Client: What surface of the target does this nanobody cover?

Consultant: The target is a peptidase inhibitor from Streptomyces, possibly just one domain of it. The nanobody covers several loops and a strand near the C-terminus, where aromatic and charged side chains sit among small residues with accessible backbone. Every structure and binding effect here is inferred by computation, not observed.

Client: Here is the target: MRTRAAIGAAAAAAFATVLVNAPGAAAEADPPGCGKEYFCAYSGENQTGQLVLKTKGNWSGSVAFRSAFNNGVRFPGADHVNVTYTVEGGTETACLHYNPGPGAYKANAVPGTRVVKVVWRGEC

And the starting nanobody: EVQLVESGGGLVQAGGSLRLSCVASGITIDNRQMAWYRQPPGNERDWVATIYEGVGEYADSVKGRFTVSRDNAKNTLYLQMNSLEPEDTATYYCWDQDSRIWGQGTLVTVSS

Here is the predicted structure of the unmutated complex.
């Protein structure tokens, strides 16, 4: 019998959160093609490559990506994003803060990660 | 075109109850993420409650007193407000996440 506990832990690392020190209240400049109020995903790390997903609303699908950025603005109740993604047979959900934090609002993903659902929410 | 129309506001004494309604047109509300917000006089609009996939989430200030629900057959979102306090006085707005459309609002005044 194979245990599933170790796979779950590894899947959480696939959508690694880059810890961003929150220096102040000022938002980070818009990433390429990702205006205010959008959640965006890119084919390269650190918001590089092609813009492969851009949404102001809830979204479902399946799109390969290497980085994500929540360029939401403060809107209590609807400014954080639950991002559901698949990697190596697992499905996980991470919550991204709006830009500029103080919580993490951007992240990189390991190769083979696909975003399948984006749901706007309040505080993580 | 999406439209949201709130009703059910009015004057009520502290400790009382009201039920707000939000009738939607141009969308079917089934499984949609929808919310109630309120704007107290002279203040910014605050989040009150959200419903998504049959689950309600609430701001701390209303938790345990307010309940968000929907009737899919009537295409209507509800906010049941119990144990009302003067601090609940505000214009209440219905909001739809995906269309980002607001209703015009309904005024609730809670007197002591």
């Amino acid at each position: 019998m194979r245990t599933r506990a170790a796979i779950g832990a590894a899947a959480a690392a696939a959508f690694a959160t880059v810890l961003v020190n929150a220096p102040g209240a000022a938002a980070e400049a818009d990433p390429p093609g990702c205006g205010k109020e959008y959640f965006c995903a890119y084919s390269g790390e650190n918001q590089t490559g092609q813009l492969v997903l851009k949404t102001k609303g809830n979204w479902s699908g399946s799109v390969a990506f290497r980085s994500a950025f929540n360029n939401g603005v403060r809107f209590p109740g609807a400014d954080h994003v639950n991002v559901t993604y698949t990697v190596e047979g697992g499905t996980e959900t991470a919550c991204l803060h709006y830009n500029p934090g103080p919580g993490a609002y951007k992240a990189n993903a390991v190769p083979g990660t696909r975003v399948v659902k984006v749901v706007w929410r309040g505080e993580c | 075109e999406v439209q949201l129309v709130e009703s059910g506001g009015g004057l009520v004494q502290a400790g009382g109850s009201l039920r707000l309604s939000c009738v939607a047109s141009g969308i079917t509300i089934d499984n949609r993420q929808m919310a109630w917000y309120r704007q107290p006089p002279g203040n910014e609009r605050d989040w009150v409650a959200t419903i998504y996939e049959g689950v309600g989430e609430y701001a701390d200030s209303v938790k345990g007193r307010f309940t968000v629900s929907r009737d899919n057959a009537k295409n209507t979102l509800y906010l049941q407000m119990n144990s009302l306090e003067p601090e609940d006085t505000a214009t209440y707005y219905c909001w739809d996440q995906d269309s980002r459309i607001w209703g015009q609002g309904t005024l609730v005044t809670v007197s002591s």

How do they meet?

Consultant: Numbering runs sequentially along each chain, without an antibody scheme. The binder's framework residues Tyr37, Trp47 and Trp102, with Trp95 of CDR3, gather around the target loop from Phe75 to Ala78. CDR1 and CDR2 reach the target's Lys117 to Trp120 strand, and CDR3 also meets its Glu37, Lys56 and Asn58.

Client: What does the replacement E53V do in CDR2?

Consultant: The design is predicted to bind far worse. Glu53 forms a salt bridge with the target's Lys117, which valine cannot do, and no reliable pose emerges. The starting sequence remains the parent, the best design so far.

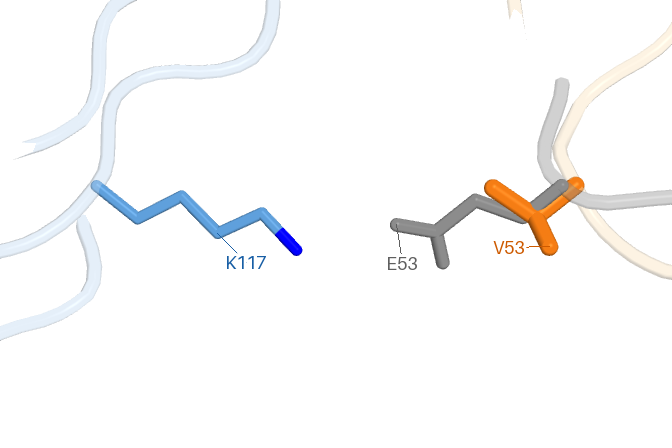
E53V near Lys117, with the old side chain in gray, the new one in orange and target residues in blue. Only one of the repeated predictions is pictured each time, with dashes for its possible hydrogen bonds; the text follows the consensus of the predictions, so the two can differ.

Client: And D98S, in CDR3?

Consultant: Predicted binding is about the same, so the parent stays. Asp98 hydrogen-bonds to the backbone of the target's Asn58, while serine makes no lasting contact. That bond seems to contribute little.

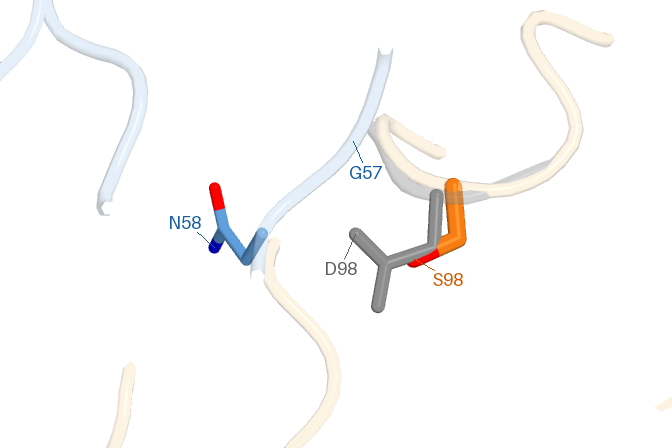
D98S beside the target's Gly57 and Asn58.

Client: How about Q33L, in CDR1?

Consultant: This design is predicted to bind better and becomes the parent. Gln33 hydrogen-bonds to the target's Asn58 and the backbone of Trp120. Leucine instead nestles against Ala78, Trp120 and Arg121, suggesting that this spot rewards nonpolar packing.

Other contacts shift too. The binder's Asn31 backbone gains a hydrogen bond to the target's Asn58, and its Thr50 gains packing and a hydrogen bond at Gly77. The salt bridge from the binder's Glu44 to Arg74 disappears, as do the bonds from its Asp98 and Arg100 to target backbone.

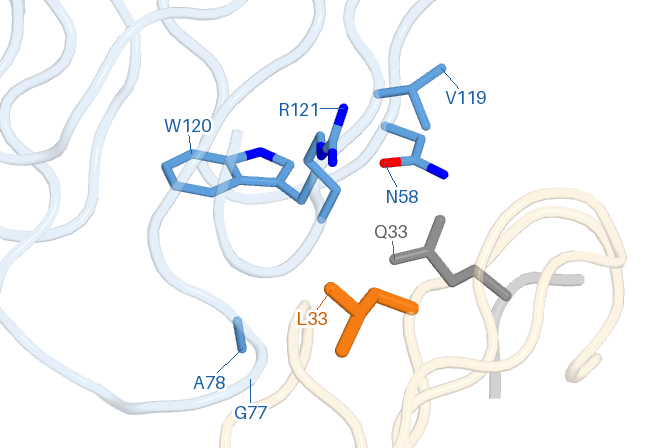
Q33L among the target's Asn58, Ala78, Trp120 and Arg121.

Client: What happens with E57S, in CDR2?

Consultant: The prediction is much worse binding, and the replacement is dropped. In the parent, Glu57 forms a salt bridge with the target's Arg121, rests against Gly122 and hydrogen-bonds to its backbone. Serine, short and neutral, keeps none of this. The binder's Arg100 also stops packing against the target's Glu37.

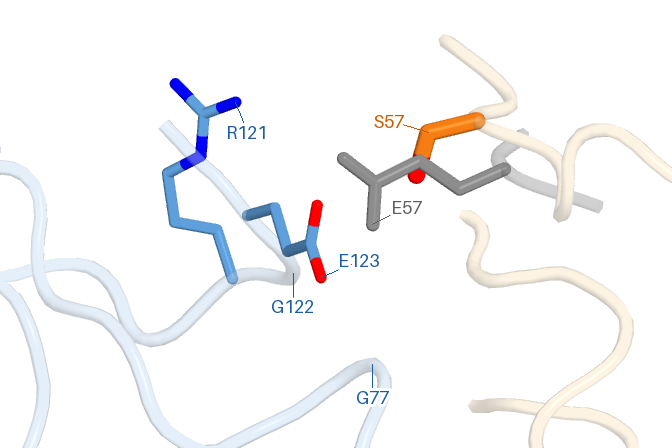
E57S with the target's Arg121, Gly122 and Glu123.

Client: What about N31Y, in CDR1?

Consultant: Predicted binding hardly moves, so Asn31 stays. This position hydrogen-bonds to the target's Asn58 through its own backbone, which tyrosine does equally well. The ring adds no contact.

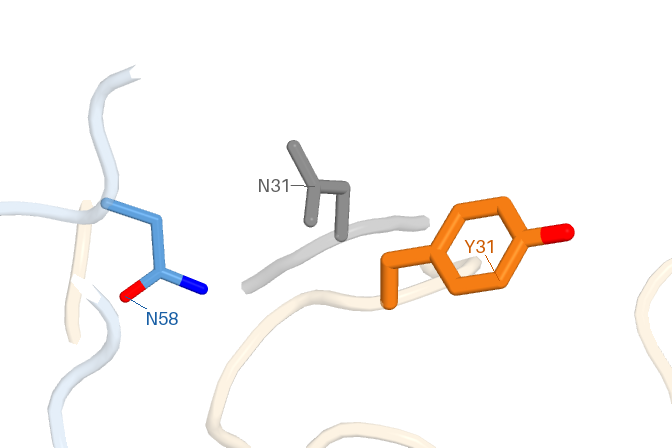
N31Y next to the target's Asn58.

Client: And Q97H, in CDR3?

Consultant: It is predicted to bind better, making it the new parent. Gln97 lies against the target's Trp120 and hydrogen-bonds to the backbone of Lys56. Histidine keeps only the Trp120 contact, and the binder's Arg100 loses its packing with Glu37. A flat ring may suit tryptophan better than an amide does, but the contacts alone don't explain the gain.

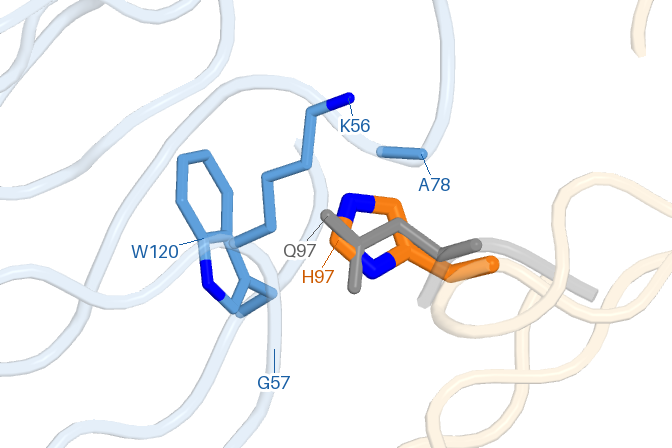
Q97H with the target's Lys56, Gly57, Ala78 and Trp120.

Client: How does L33W fare?

Consultant: Far worse in predicted binding, so leucine stays. Where Leu33 fits against the target's Ala78, Trp120 and Arg121, tryptophan yields no dependable pose. Its double ring is probably too bulky for the space.

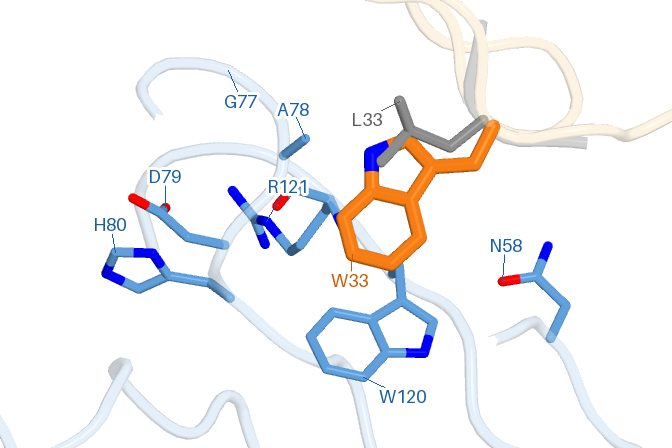
L33W laid onto the parent's pose, near the target's Ala78, Trp120 and Arg121.

Client: What does E57K do?

Consultant: That design is predicted to bind much worse and is set aside. Glu57's contacts with the target's Arg121 and Gly122 give way to an uncertain pose. Lysine would bring a positive charge up to arginine. Together with the serine result, this suggests the position needs its acid.

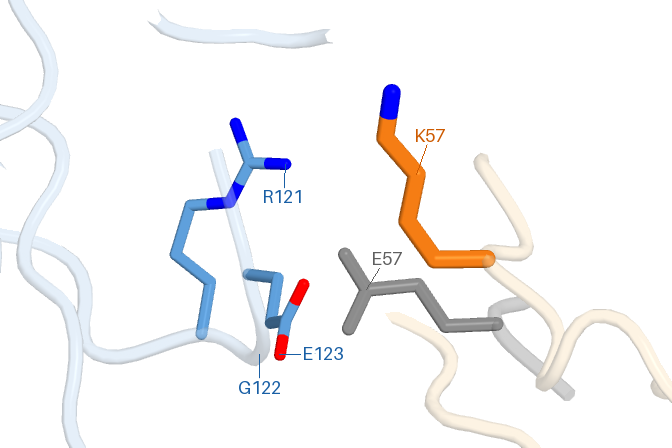
E57K facing the target's Arg121, Gly122 and Glu123.

Client: And L33I?

Consultant: There is no real change in predicted binding, and the parent keeps leucine. Isoleucine, equally large and nonpolar, touches the same target residues, Ala78, Trp120 and Arg121. The binder's Tyr52 picks up contact with Val119, without evident benefit.

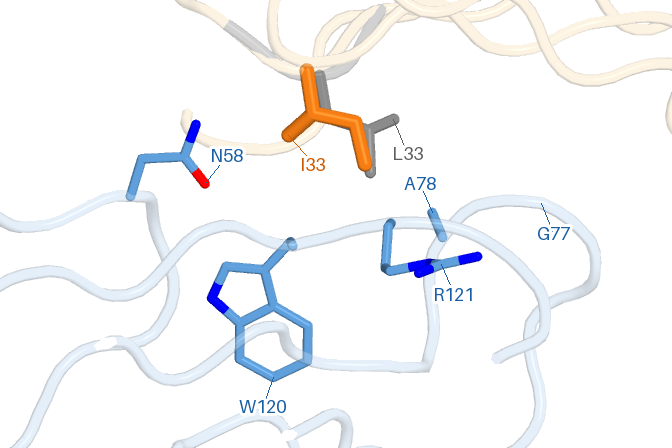
L33I among the target's Ala78, Trp120 and Arg121.

Client: What comes of E53N?

Consultant: Much worse binding is predicted, so Glu53 stays. Glutamate pairs with the target's Lys117 and leans on Val119, while the shorter, neutral asparagine only grazes them. Given the valine result too, charge and reach probably matter here, and polarity alone is not enough.

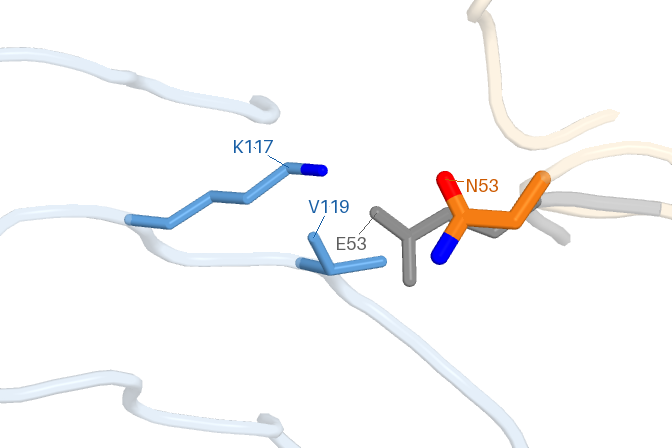
E53N beside the target's Lys117 and Val119.

Client: How about L33N?

Consultant: The design is predicted to bind worse and is not kept. Asparagine touches the target's Trp120 and hydrogen-bonds to its backbone, but gives up leucine's contacts with Ala78 and Arg121. The binder's Tyr52 again meets Val119. As with the original glutamine, a hydrogen bond seems a poor trade for nonpolar packing.

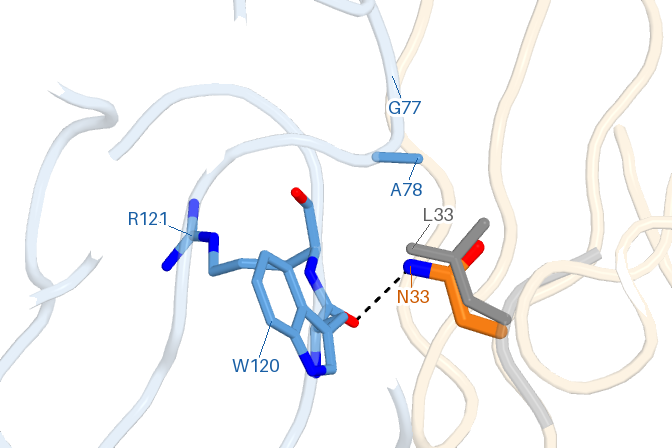
L33N with the target's Gly77, Ala78, Trp120 and Arg121.

Client: What is the effect of T50H, in CDR2?

Consultant: Predicted binding is far worse, leaving the parent unchanged. Thr50 sits against the target's Gly77 and hydrogen-bonds to its backbone. With histidine, no trustworthy pose is found. Glycine lets a partner come very close, which probably leaves no room for a ring.

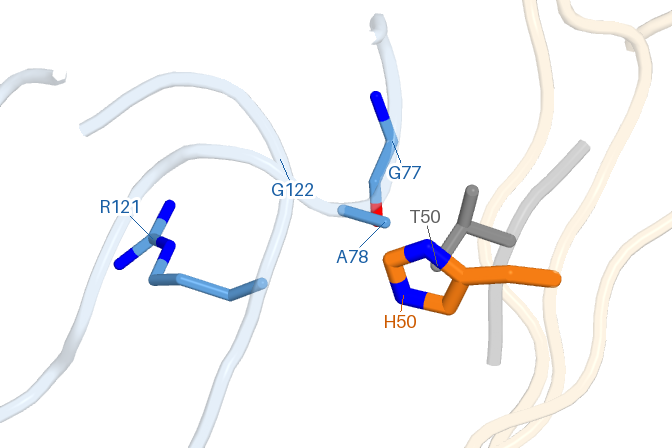
T50H near the target's Gly77, Ala78, Arg121 and Gly122.

Client: And D98L?

Consultant: This one is predicted to bind better and takes over as the parent. Asp98 by now only rests against the target's Gly57. Leucine packs against Lys56 instead, plausibly along the nonpolar stem of the lysine, and the binder's Tyr52 gains contact with Val119. Since serine made no difference earlier, the benefit probably comes from added packing more than from removing the charge.

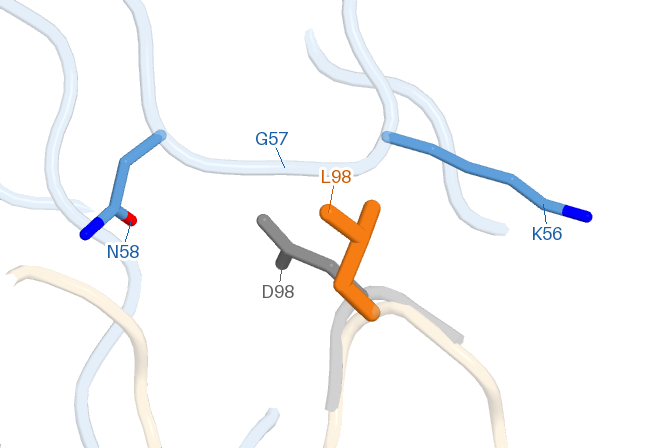
D98L beside the target's Lys56, Gly57 and Asn58.

Client: What about L98F?

Consultant: It is predicted to bind much worse, so Leu98 is retained. Phenylalanine lies against the target's Gly57 and loses leucine's contact with Lys56. Aspartate and serine also lack that packing, so its loss alone hardly explains so large a drop. The rigid ring may simply fit badly.

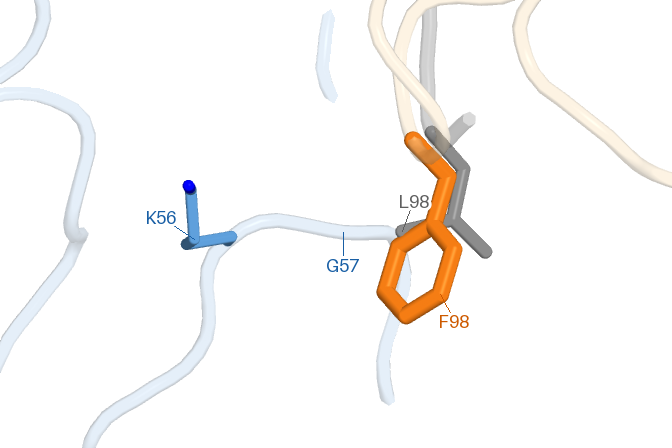
L98F with the target's Lys56 and Gly57.

Client: How does L33R do?

Consultant: The prediction is far worse binding, and the parent stands. Leucine's packing with the target's Ala78, Trp120 and Arg121 is gone, and no convincing pose appears. Arginine is probably too long, and it would put a positive charge beside Arg121.

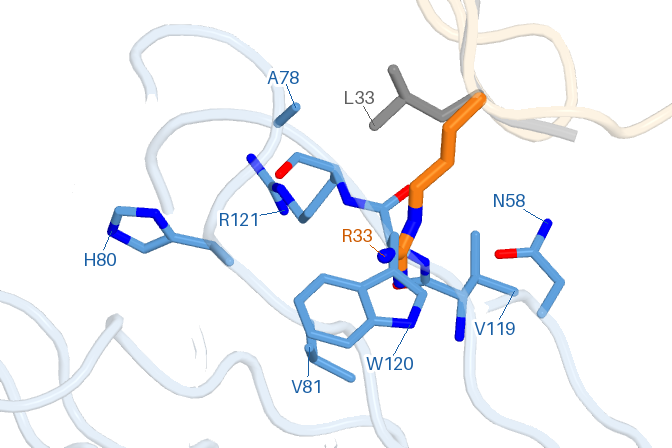
L33R laid onto the parent's pose, near the target's Ala78, Trp120 and Arg121.

Client: And L33I, now that the parent carries Leu98?

Consultant: Here it is predicted to bind worse, so leucine stays. Both residues touch the target's Ala78, Trp120 and Arg121, so the contacts don't account for the difference. Isoleucine branches closer to the backbone and may fit less easily. A replacement that is neutral in one parent can evidently be costly in another.

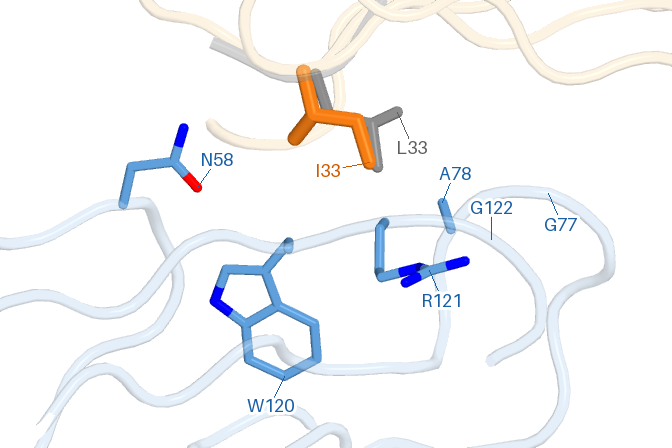
L33I in the Leu98 parent, with the target's Ala78, Trp120 and Arg121.

Client: Which design comes out best overall?

Consultant: The one carrying Q33L, Q97H and D98L. It is predicted to bind far better than the start, and its interface is modelled with confidence.

Its sequence is: EVQLVESGGGLVQAGGSLRLSCVASGITIDNRLMAWYRQPPGNERDWVATIYEGVGEYADSVKGRFTVSRDNAKNTLYLQMNSLEPEDTATYYCWDHLSRIWGQGTLVTVSS

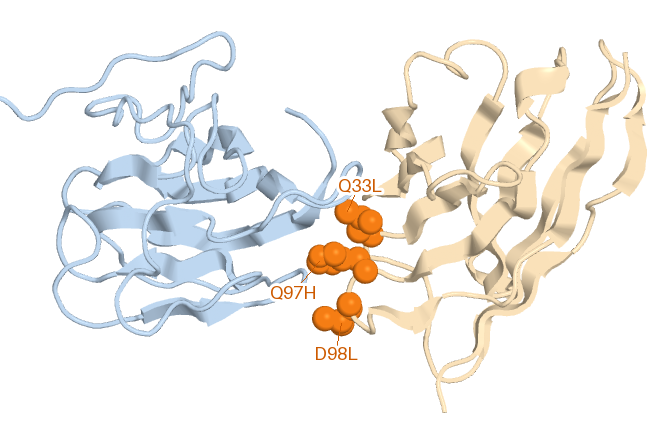
The whole final complex, with the target in pale blue, the binder in pale orange and the side chains that differ from the start as orange spheres.

Client: So what does this target want from a binder?

Consultant: The predictions favor two acids in CDR2, Glu53 for the target's Lys117 and Glu57 for its Arg121. Between the target's Ala78, Trp120 and Arg121, they favor a medium-sized nonpolar side chain at binder position 33, preferably leucine. They also favor the binder's small Thr50 against Gly77, His97 against Trp120 and Leu98 against Lys56.

The binder's Tyr37, Trp47, Trp95 and Trp102 cover the target's Phe75 to Ala78 loop, its Tyr52 meets Val119 and Arg121, and its Arg100 pairs with Glu37, though none of these is tested by replacement. Binder position 31 works through its backbone and accepts either asparagine or tyrosine.

The predictions argue against removing either CDR2 acid, putting a polar or charged side chain at position 33, or crowding positions 33, 50 and 98 with rings.